# A nanobody against an acidic surface of an A/B barrel protein

The surface covered by this nanobody consisted mainly of aspartate-rich loops, bordered by strand residues and an arginine from a helix. It belonged to a stress-response A/B barrel domain-containing protein from Clostridia.

Target sequence: MVRHIIFWTFSDKVNDSNRKEVLKMMSDSVKNLVGKIPGLIKAEIGENFADSDCDFVFYAEFERMENIPAFQVHPLHIAHKERSAPYVKTRFVADYVSE

Starting nanobody: QVQLVESGGGLVQAGGTLKLSCAASGSISDIYSLAWYRQAPGKQRELVASIKSSGRIYYADSVKGRFTISKDNAENTLYLRMNSLKPEDTAVYYCKARDVVGDLRYVYWGQGTQVTVSS

The predicted pose of the binder on its target:
């Protein structure tokens, strides 16, 4: 199993008035990809509560490593990125194999 | 670079109220996160409450419902209002700022203010 984890920060368009709505939109958007993108087993958005350099996490599980580059170019993932783009600023990516 | 100075600590009886202030030497409106930590004698420093630029607020379970974190961007001041104080809240309270500029990460600490809660 391959895990794809992205640690994100919000852009300045996210504030207390819209934070929950933005998180819900992104969460629903990534959940909708499961079962539609080959090799994507799980996708979720989690809001970080720790005192660290991250606002939220995208967590995904894939069957195989080659599923990641295919996911990157998949039209449904691109549409998710376009919906989320105004609300994100920086990212840090980790990909690793487990069991 | 940001300097942080805490004030408002003191001696108070159990059940009492204190309001801590943390004055910043610069603007806090763009600071990534602001937090209060505390350290009791012989214990590790622990997170009490934090507020992120996104508006997300966190409270430790031990203070939830009793403490309120807030900030005033015009006064460049972070606050901690502490109600229903308990002897277990006795500690040095520290203000912390975390700033993220591009790939650079900066952490600033205040000197601390003593809070003592008598039974």
């Amino acid at each position: 199993m391959v895990r794809h984890i992205i640690f994100w920060t919000f852009s300045d368009k996210v504030n207390d008035s819209n934070r929950k709505e933005v998180l819900k939109m992104m969460s629903d958007s990534v959940k909708n990809l499961v079962g539609k993108i080959p090799g994507l087993i799980k996708a979720e958005i989690g809001e970080n509560f720790a005192d660290s350099d991250c606002d939220f996490v995208f967590y995904a599980e894939f069957e195989r490593m080659e599923n990641i580059p295919a996911f990157q170019v998949h039209p449904l993932h691109i549409a998710h990125k376009e919906r989320s783009a105004p609300y994100v600023k920086t990212r840090f990516v980790a990909d690793y194999v487990s069991e | 670079q940001v300097q942080l100075v805490e004030s408002g600590g003191g001696l108070v009886q159990a059940g009492g109220t204190l309001k801590l202030s943390c004055a910043a030497s610069g603007s806090i409106s763009d600071i990534y996160s602001l937090a209060w930590y505390r350290q009791a004698p012989g214990k590790q420093r622990e997170l009490v409450a934090s507020i992120k630029s996104s508006g997300r607020i966190y409270y430790a379970d031990s203070v939830k419902g009793r403490f309120t974190i807030s900030k005033d961007n015009a006064e460049n001041t972070l606050y901690l209002r502490m109600n229903s104080l308990k002897p277990e809240d006795t500690a040095v309270y520290y203000c912390k700022a975390r700033d993220v500029v591009g790939d650079l990460r900066y952490v600033y600490w205040g000197q601390g203010t003593q809070v003592t809660v008598s039974s």

All structures and binding effects here were predicted, not measured, and may be mistaken. Numbering is sequential along each chain and follows no antibody scheme.

Initially, the nanobody's CDR1 loop placed Tyr32 against target Asp55. CDR2 reached the same aspartate through Lys52 and target Glu47 through Arg56, while CDR3 paired Lys96, Arg98 and Arg105 with target Asp51 and Asp53.

## The rim of the interface

Tyr58→Trp + Arg105→Gly scored far below the starting design and gave no reliable model of the complex. Tyr58 had rested against target Phe49, and Arg105 had formed a salt bridge with target Asp53. Either the larger ring or the missing charge could have been responsible.

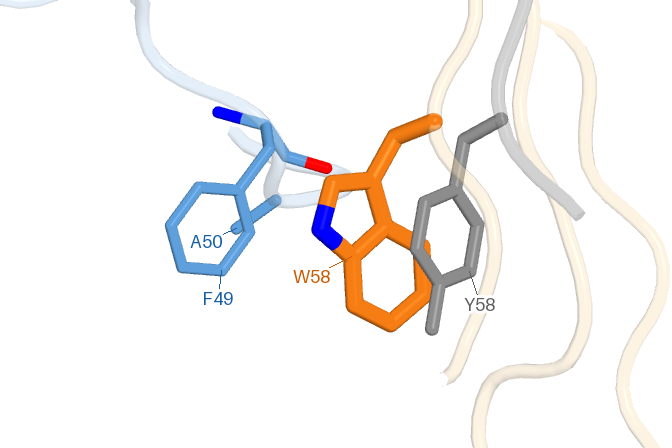
Tyr58→Trp near target Phe49 and Ala50, with the old side chain gray, the new one orange and target residues blue. In every panel, a dashed line is a polar contact in that particular model; the text counts only contacts that most of the models share.

Ser33→Asp + Gly55→Ser also came out far behind in the prediction, with its placement uncertain. Ser33 had grazed target Asp51, and Gly55 target Asp16 and Arg19. The new carboxylate may have repelled Asp51, or position 55 may have lacked room for a side chain.

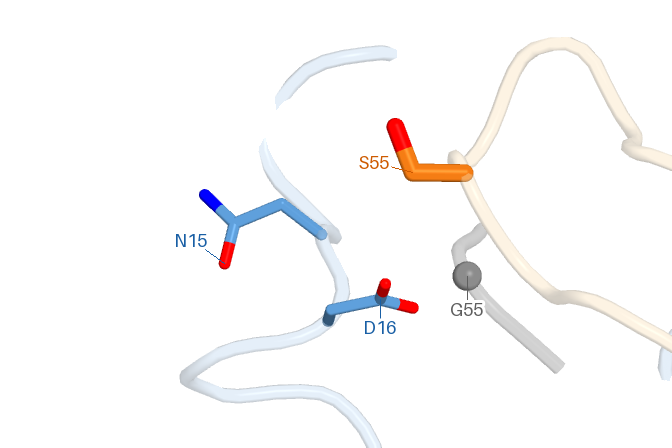
Gly55→Ser beside target Asn15 and Asp16.

Ser53→Lys + Val100→Ile outperformed the starting design in silico and became the best design so far. Whereas Ser53 had only brushed target Val14, lysine formed a salt bridge with target Asp12. Isoleucine, one carbon larger than valine, turned a marginal contact with target Asp53 into packing. Either replacement, or both, could have helped.

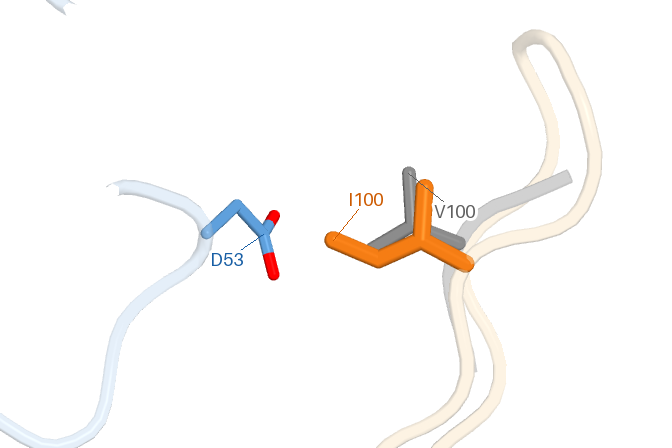
Val100→Ile beside target Asp53.

Gly55→Lys + Ile100→Asn scored far below this new design and was discarded. No dependable arrangement emerged. Lysine may have crowded target Asp16 and Arg19, which glycine had just reached, while asparagine removed the hydrocarbon surface lying against target Asp53.

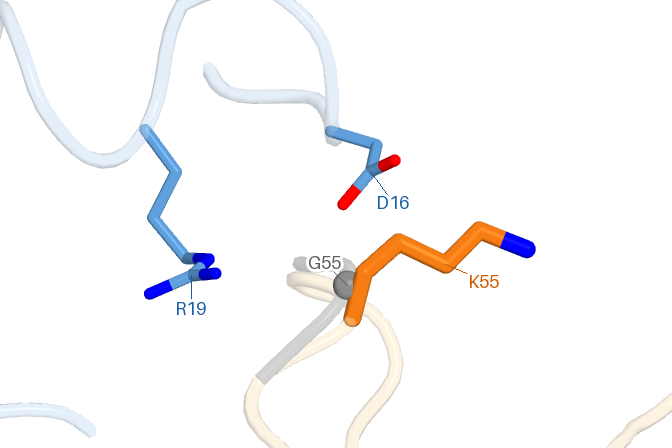
Gly55→Lys with target Asp16 and Arg19.

For Tyr58→Gly + Arg98→Lys, the predicted effect was strongly negative, leaving the binding geometry unresolved. Glycine removed the ring that met target Phe49. Arg98 had formed salt bridges with target Asp51 and Asp53 and a hydrogen bond to the Asp51 backbone. Lysine kept the charge but perhaps could not match the broad guanidinium group.

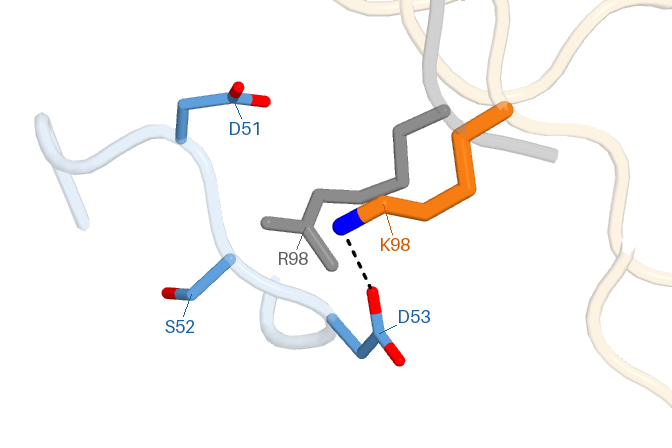
Arg98→Lys with target Asp51, Ser52 and Asp53.

Gly55→Leu + Ile100→Glu greatly underperformed in silico and could not be placed reliably. Leucine added bulk near target Asp16 and Arg19, and glutamate put a negative charge where isoleucine had met target Asp53. Crowding and repulsion were both plausible.

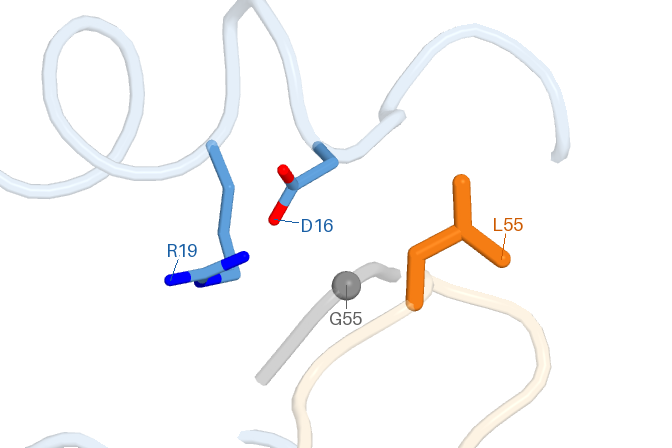
Gly55→Leu with target Asp16 and Arg19.

## The aspartate-rich loop and its neighbours

With Tyr32→Ser + Lys52→Glu, the modelled interaction became much weaker and lacked a clear geometry. Tyr32 had lain against target Thr9, Asp53 and Asp55, hydrogen-bonding to the Asp55 side chain and nearby backbone. Lys52 had formed a salt bridge with Asp55. Serine was probably too short to substitute, and glutamate set acid against acid.

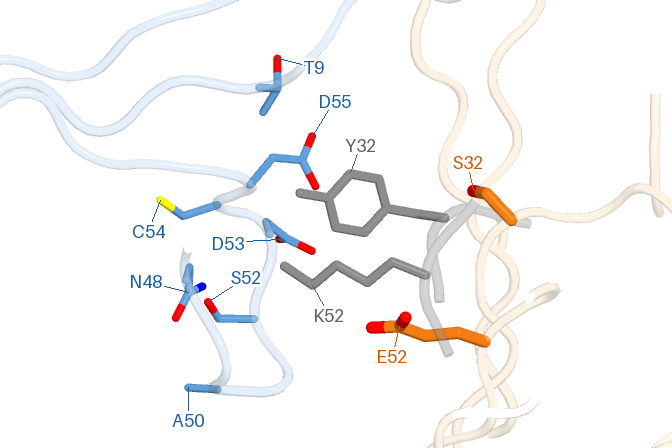
Tyr32→Ser + Lys52→Glu around target Thr9 and Ser52 through Asp55.

Tyr32→Trp + Arg98→Leu scored far below the best design so far, without a trustworthy complex. Tryptophan was still aromatic but lacked tyrosine's hydroxyl for bonding near target Asp55. Leucine could not supply arginine's salt bridges to target Asp51 and Asp53.

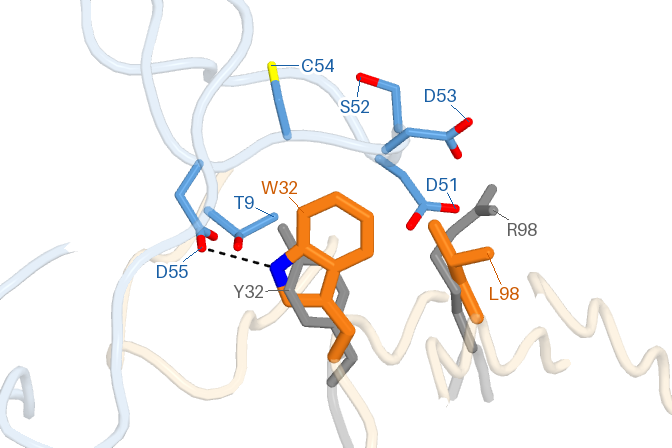
Tyr32→Trp + Arg98→Leu around target Thr9 and Asp51 through Asp55.

Ser54→Val + Arg56→Ile fell far behind in the prediction, and its contacts could not be assigned. Ser54 had nestled against target Phe10, with backbone hydrogen bonds to target Asp16 and Arg19, while Arg56 had paired with target Glu47. The branched hydrocarbons may have fitted this largely polar patch poorly.

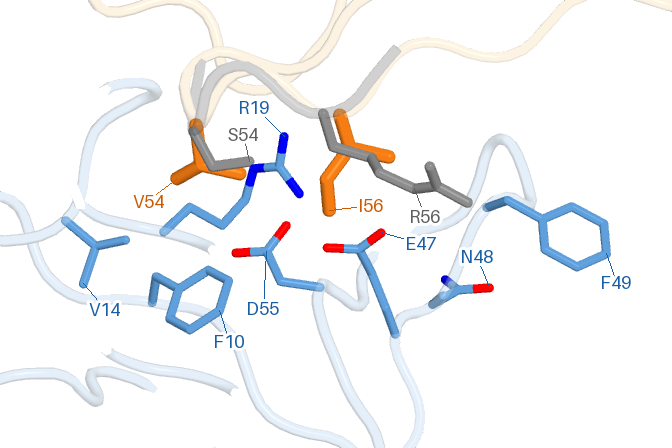
Ser54→Val + Arg56→Ile near target Phe10, Arg19 and Glu47.

Lys52→Arg + Leu104→Gly strengthened the modelled interaction, and both replacements were carried forward. Arginine kept lysine's salt bridge to target Asp55 and its hydrogen bonds to the target backbone at Ser52 and Cys54, and also reached the backbone of Ala50. Its additional hydrogen-bond donors plausibly suited this loop.

Elsewhere, binder Arg56 gained contacts with target Asn48 and Phe49, while binder Leu47 lost its packing against target Asp51. Position 104 made no persistent target contact before or after, but an indirect contribution remained possible.

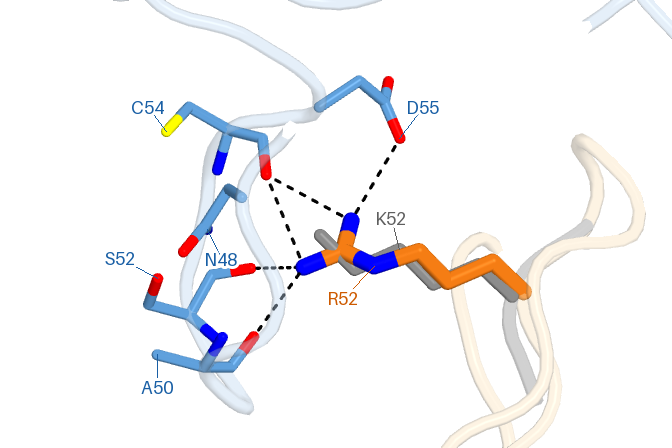
Lys52→Arg with target Ala50, Ser52, Cys54 and Asp55.

## CDR2 along the helix and strands

Ala35→Asp + Arg56→Lys scored far below the updated design and yielded no convincing complex. Ala35 had lightly touched target Asp51, so an aspartate there risked repulsion. Lysine preserved the charge facing target Glu47, but perhaps not arginine's packing against target Arg19 and Phe49 or its bond to the Asn48 backbone.

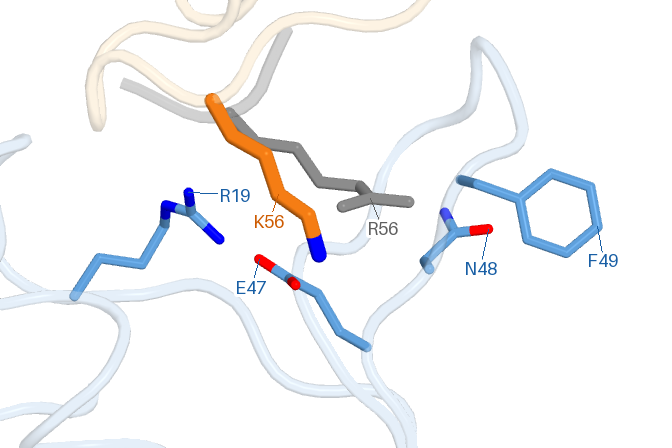
Arg56→Lys, superimposed on the earlier design's pose, with target Arg19, Glu47, Asn48 and Phe49.

The predicted effect of Ser54→Asn + Arg105→Tyr was strongly negative, with the nanobody's position left uncertain. Asparagine may have been too large for serine's place against target Phe10, and tyrosine gave up the salt bridge to target Asp53.

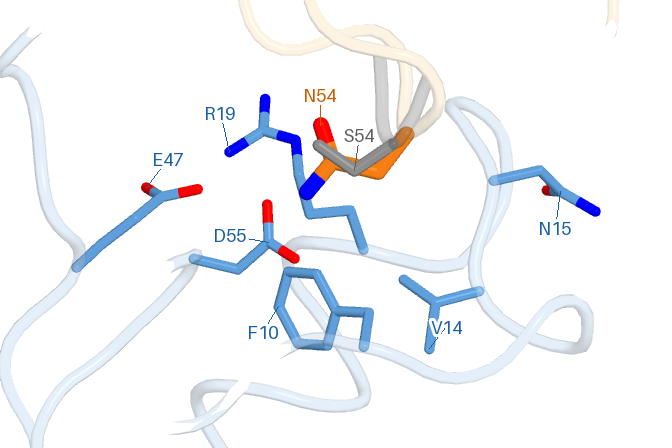
Ser54→Asn, superimposed on the earlier design's pose, near target Phe10, Val14 and Arg19.

Ser54→Thr + Gly102→Glu underperformed in silico and was not kept. Threonine retained serine's contacts with target Phe10 and Asp16, adding packing against target Val14 and a backbone hydrogen bond to target Arg19. However, binder Arg56 lost its contacts with target Asn48 and Phe49. Position 102 had no lasting contact in either form, and these mixed changes did not clearly explain the decline.

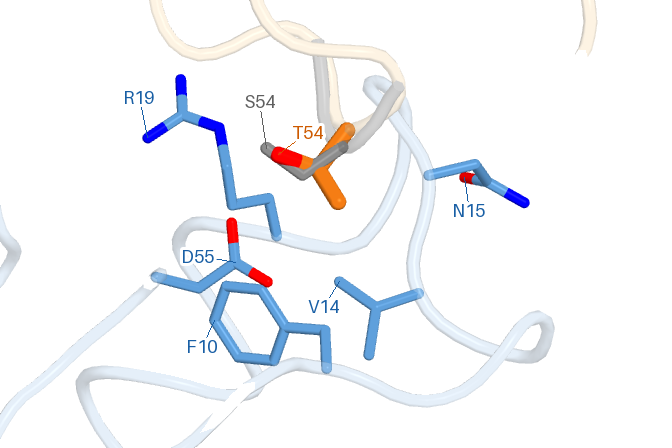
Ser54→Thr near target Phe10, Val14 and Arg19.

## Where CDR1 and CDR2 meet the target

Tyr32→Lys + Arg52→Asp made the modelled interaction much weaker, with no well-defined binding mode. Both original residues had engaged target Asp55. Lysine offered a complementary charge but no ring for packing, while aspartate probably introduced repulsion in place of arginine's salt bridge and hydrogen bonds.

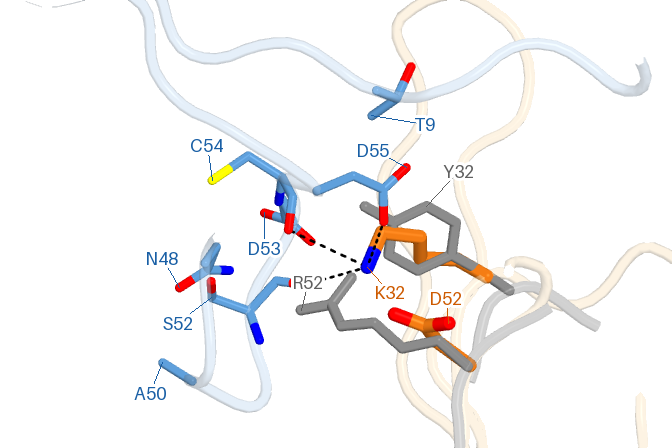
Tyr32→Lys + Arg52→Asp around target Thr9, Ala50 and Asp55.

Tyr32→Arg + Tyr58→Leu came out far behind in the prediction. Arg32 formed a salt bridge with target Asp55 and bonded to the target backbone at Phe10, but lost tyrosine's packing and approached the like-charged target Lys89. Leu58 only skimmed target Phe49.

Nearby, binder Asp30 paired with target Lys89 but neared target Asp12, and binder Arg52 lost its bond to target Ala50. The new salt bridges apparently could not offset the accompanying losses and repulsions.

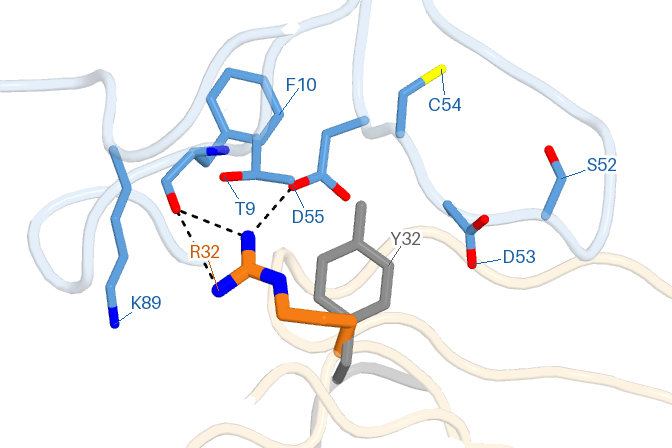
Tyr32→Arg with target Thr9, Phe10, Asp55 and Lys89.

Ala35→Tyr + Gly55→Tyr scored far below the best design so far and produced no credible placement. Alanine had just reached target Asp51, and glycine target Asp16 and Arg19. Such light contact need not mean spare room, and either ring may have caused crowding.

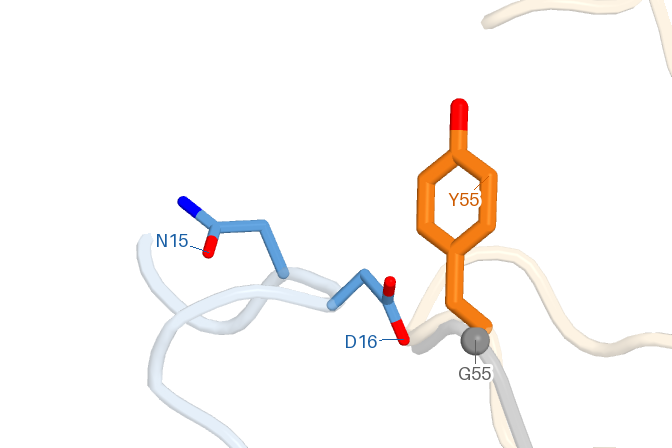
Gly55→Tyr beside target Asn15 and Asp16.

Ser33→Val + Asp99→Leu came out ahead in the prediction and was retained. Valine kept serine's faint contact with target Asp51 and also brushed target Ser52, while neither residue at position 99 touched the target consistently. Binder Tyr32 lost its hydrogen bond to target Cys54, and binder Arg56 its contacts with target Asn48 and Phe49.

The contacts therefore did not explain the gain. Removing a negative charge from a binder facing an acidic surface may have helped, as might a change in loop shape.

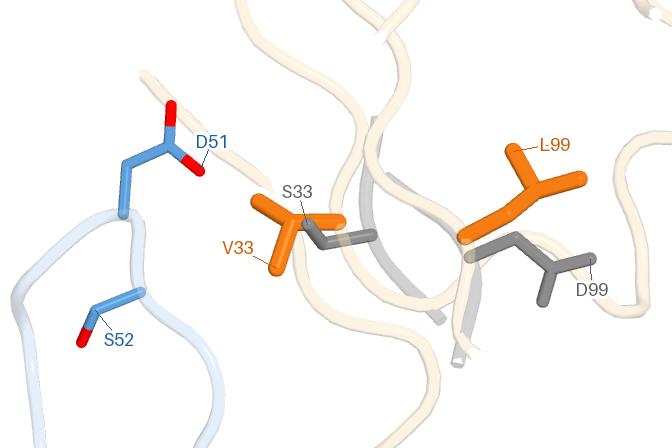
Ser33→Val + Asp99→Leu with target Asp51 and Ser52.

Arg52→Ser + Ser54→Thr greatly underperformed that design in silico. Serine at binder position 52 made no stable target contact, forfeiting the salt bridge to target Asp55 and the bonds to the loop backbone. Thr54 kept its backbone hydrogen bonds and extended its packing from target Phe10 to Val14, Asn15 and Arg19. Losing arginine was a likely cause, although threonine was never tested alone.

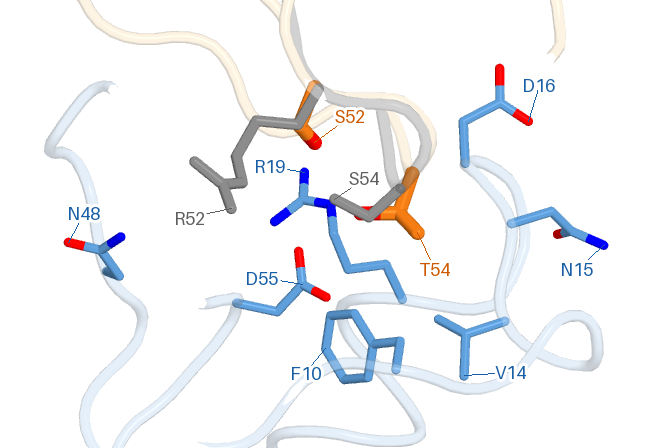
Arg52→Ser + Ser54→Thr near target Phe10, Val14, Arg19 and Asp55.

## The interface as a whole

The best design overall carried Ser33→Val + Lys52→Arg + Ser53→Lys + Asp99→Leu + Val100→Ile + Leu104→Gly. It scored far above the starting nanobody, and its interface was predicted with confidence.

Final nanobody: QVQLVESGGGLVQAGGTLKLSCAASGSISDIYVLAWYRQAPGKQRELVASIRKSGRIYYADSVKGRFTISKDNAENTLYLRMNSLKPEDTAVYYCKARLIVGDGRYVYWGQGTQVTVSS

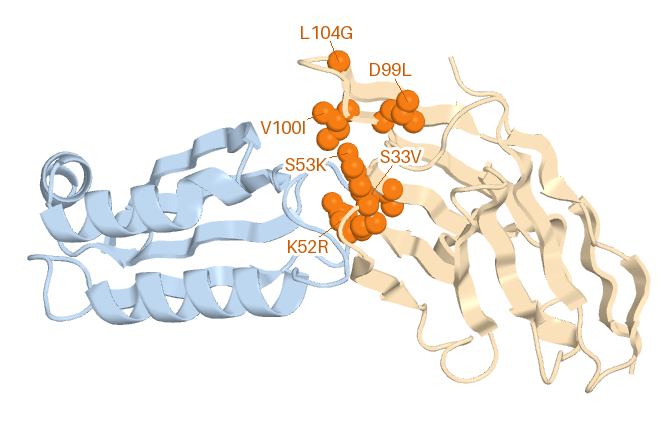
The final complex, with the target pale blue, the binder pale orange and side chains that differ from the start as orange spheres.

The predictions favored a binder that met this acidic surface with positive charges and hydrogen-bond donors, although paired replacements left individual contributions uncertain. At the centre, binder Arg52 engaged target Asp55 and the adjoining backbone. Binder Tyr37, Lys96 and Arg98 converged on target Asp51, while Arg98, Ile100 and Arg105 surrounded target Asp53. Further out, binder Lys53 and Arg56 paired with target Asp12 and Glu47, respectively.

Shape appeared to matter too. On the binder, the predictions favored tyrosine at 32 for packing and hydrogen bonding, tyrosine at 58 against target Phe49, and the small residues Ala35, Ser54 and Gly55. They argued against adding acids near the target's aspartates, enlarging those small residues, or assuming that lysine could stand in for arginine.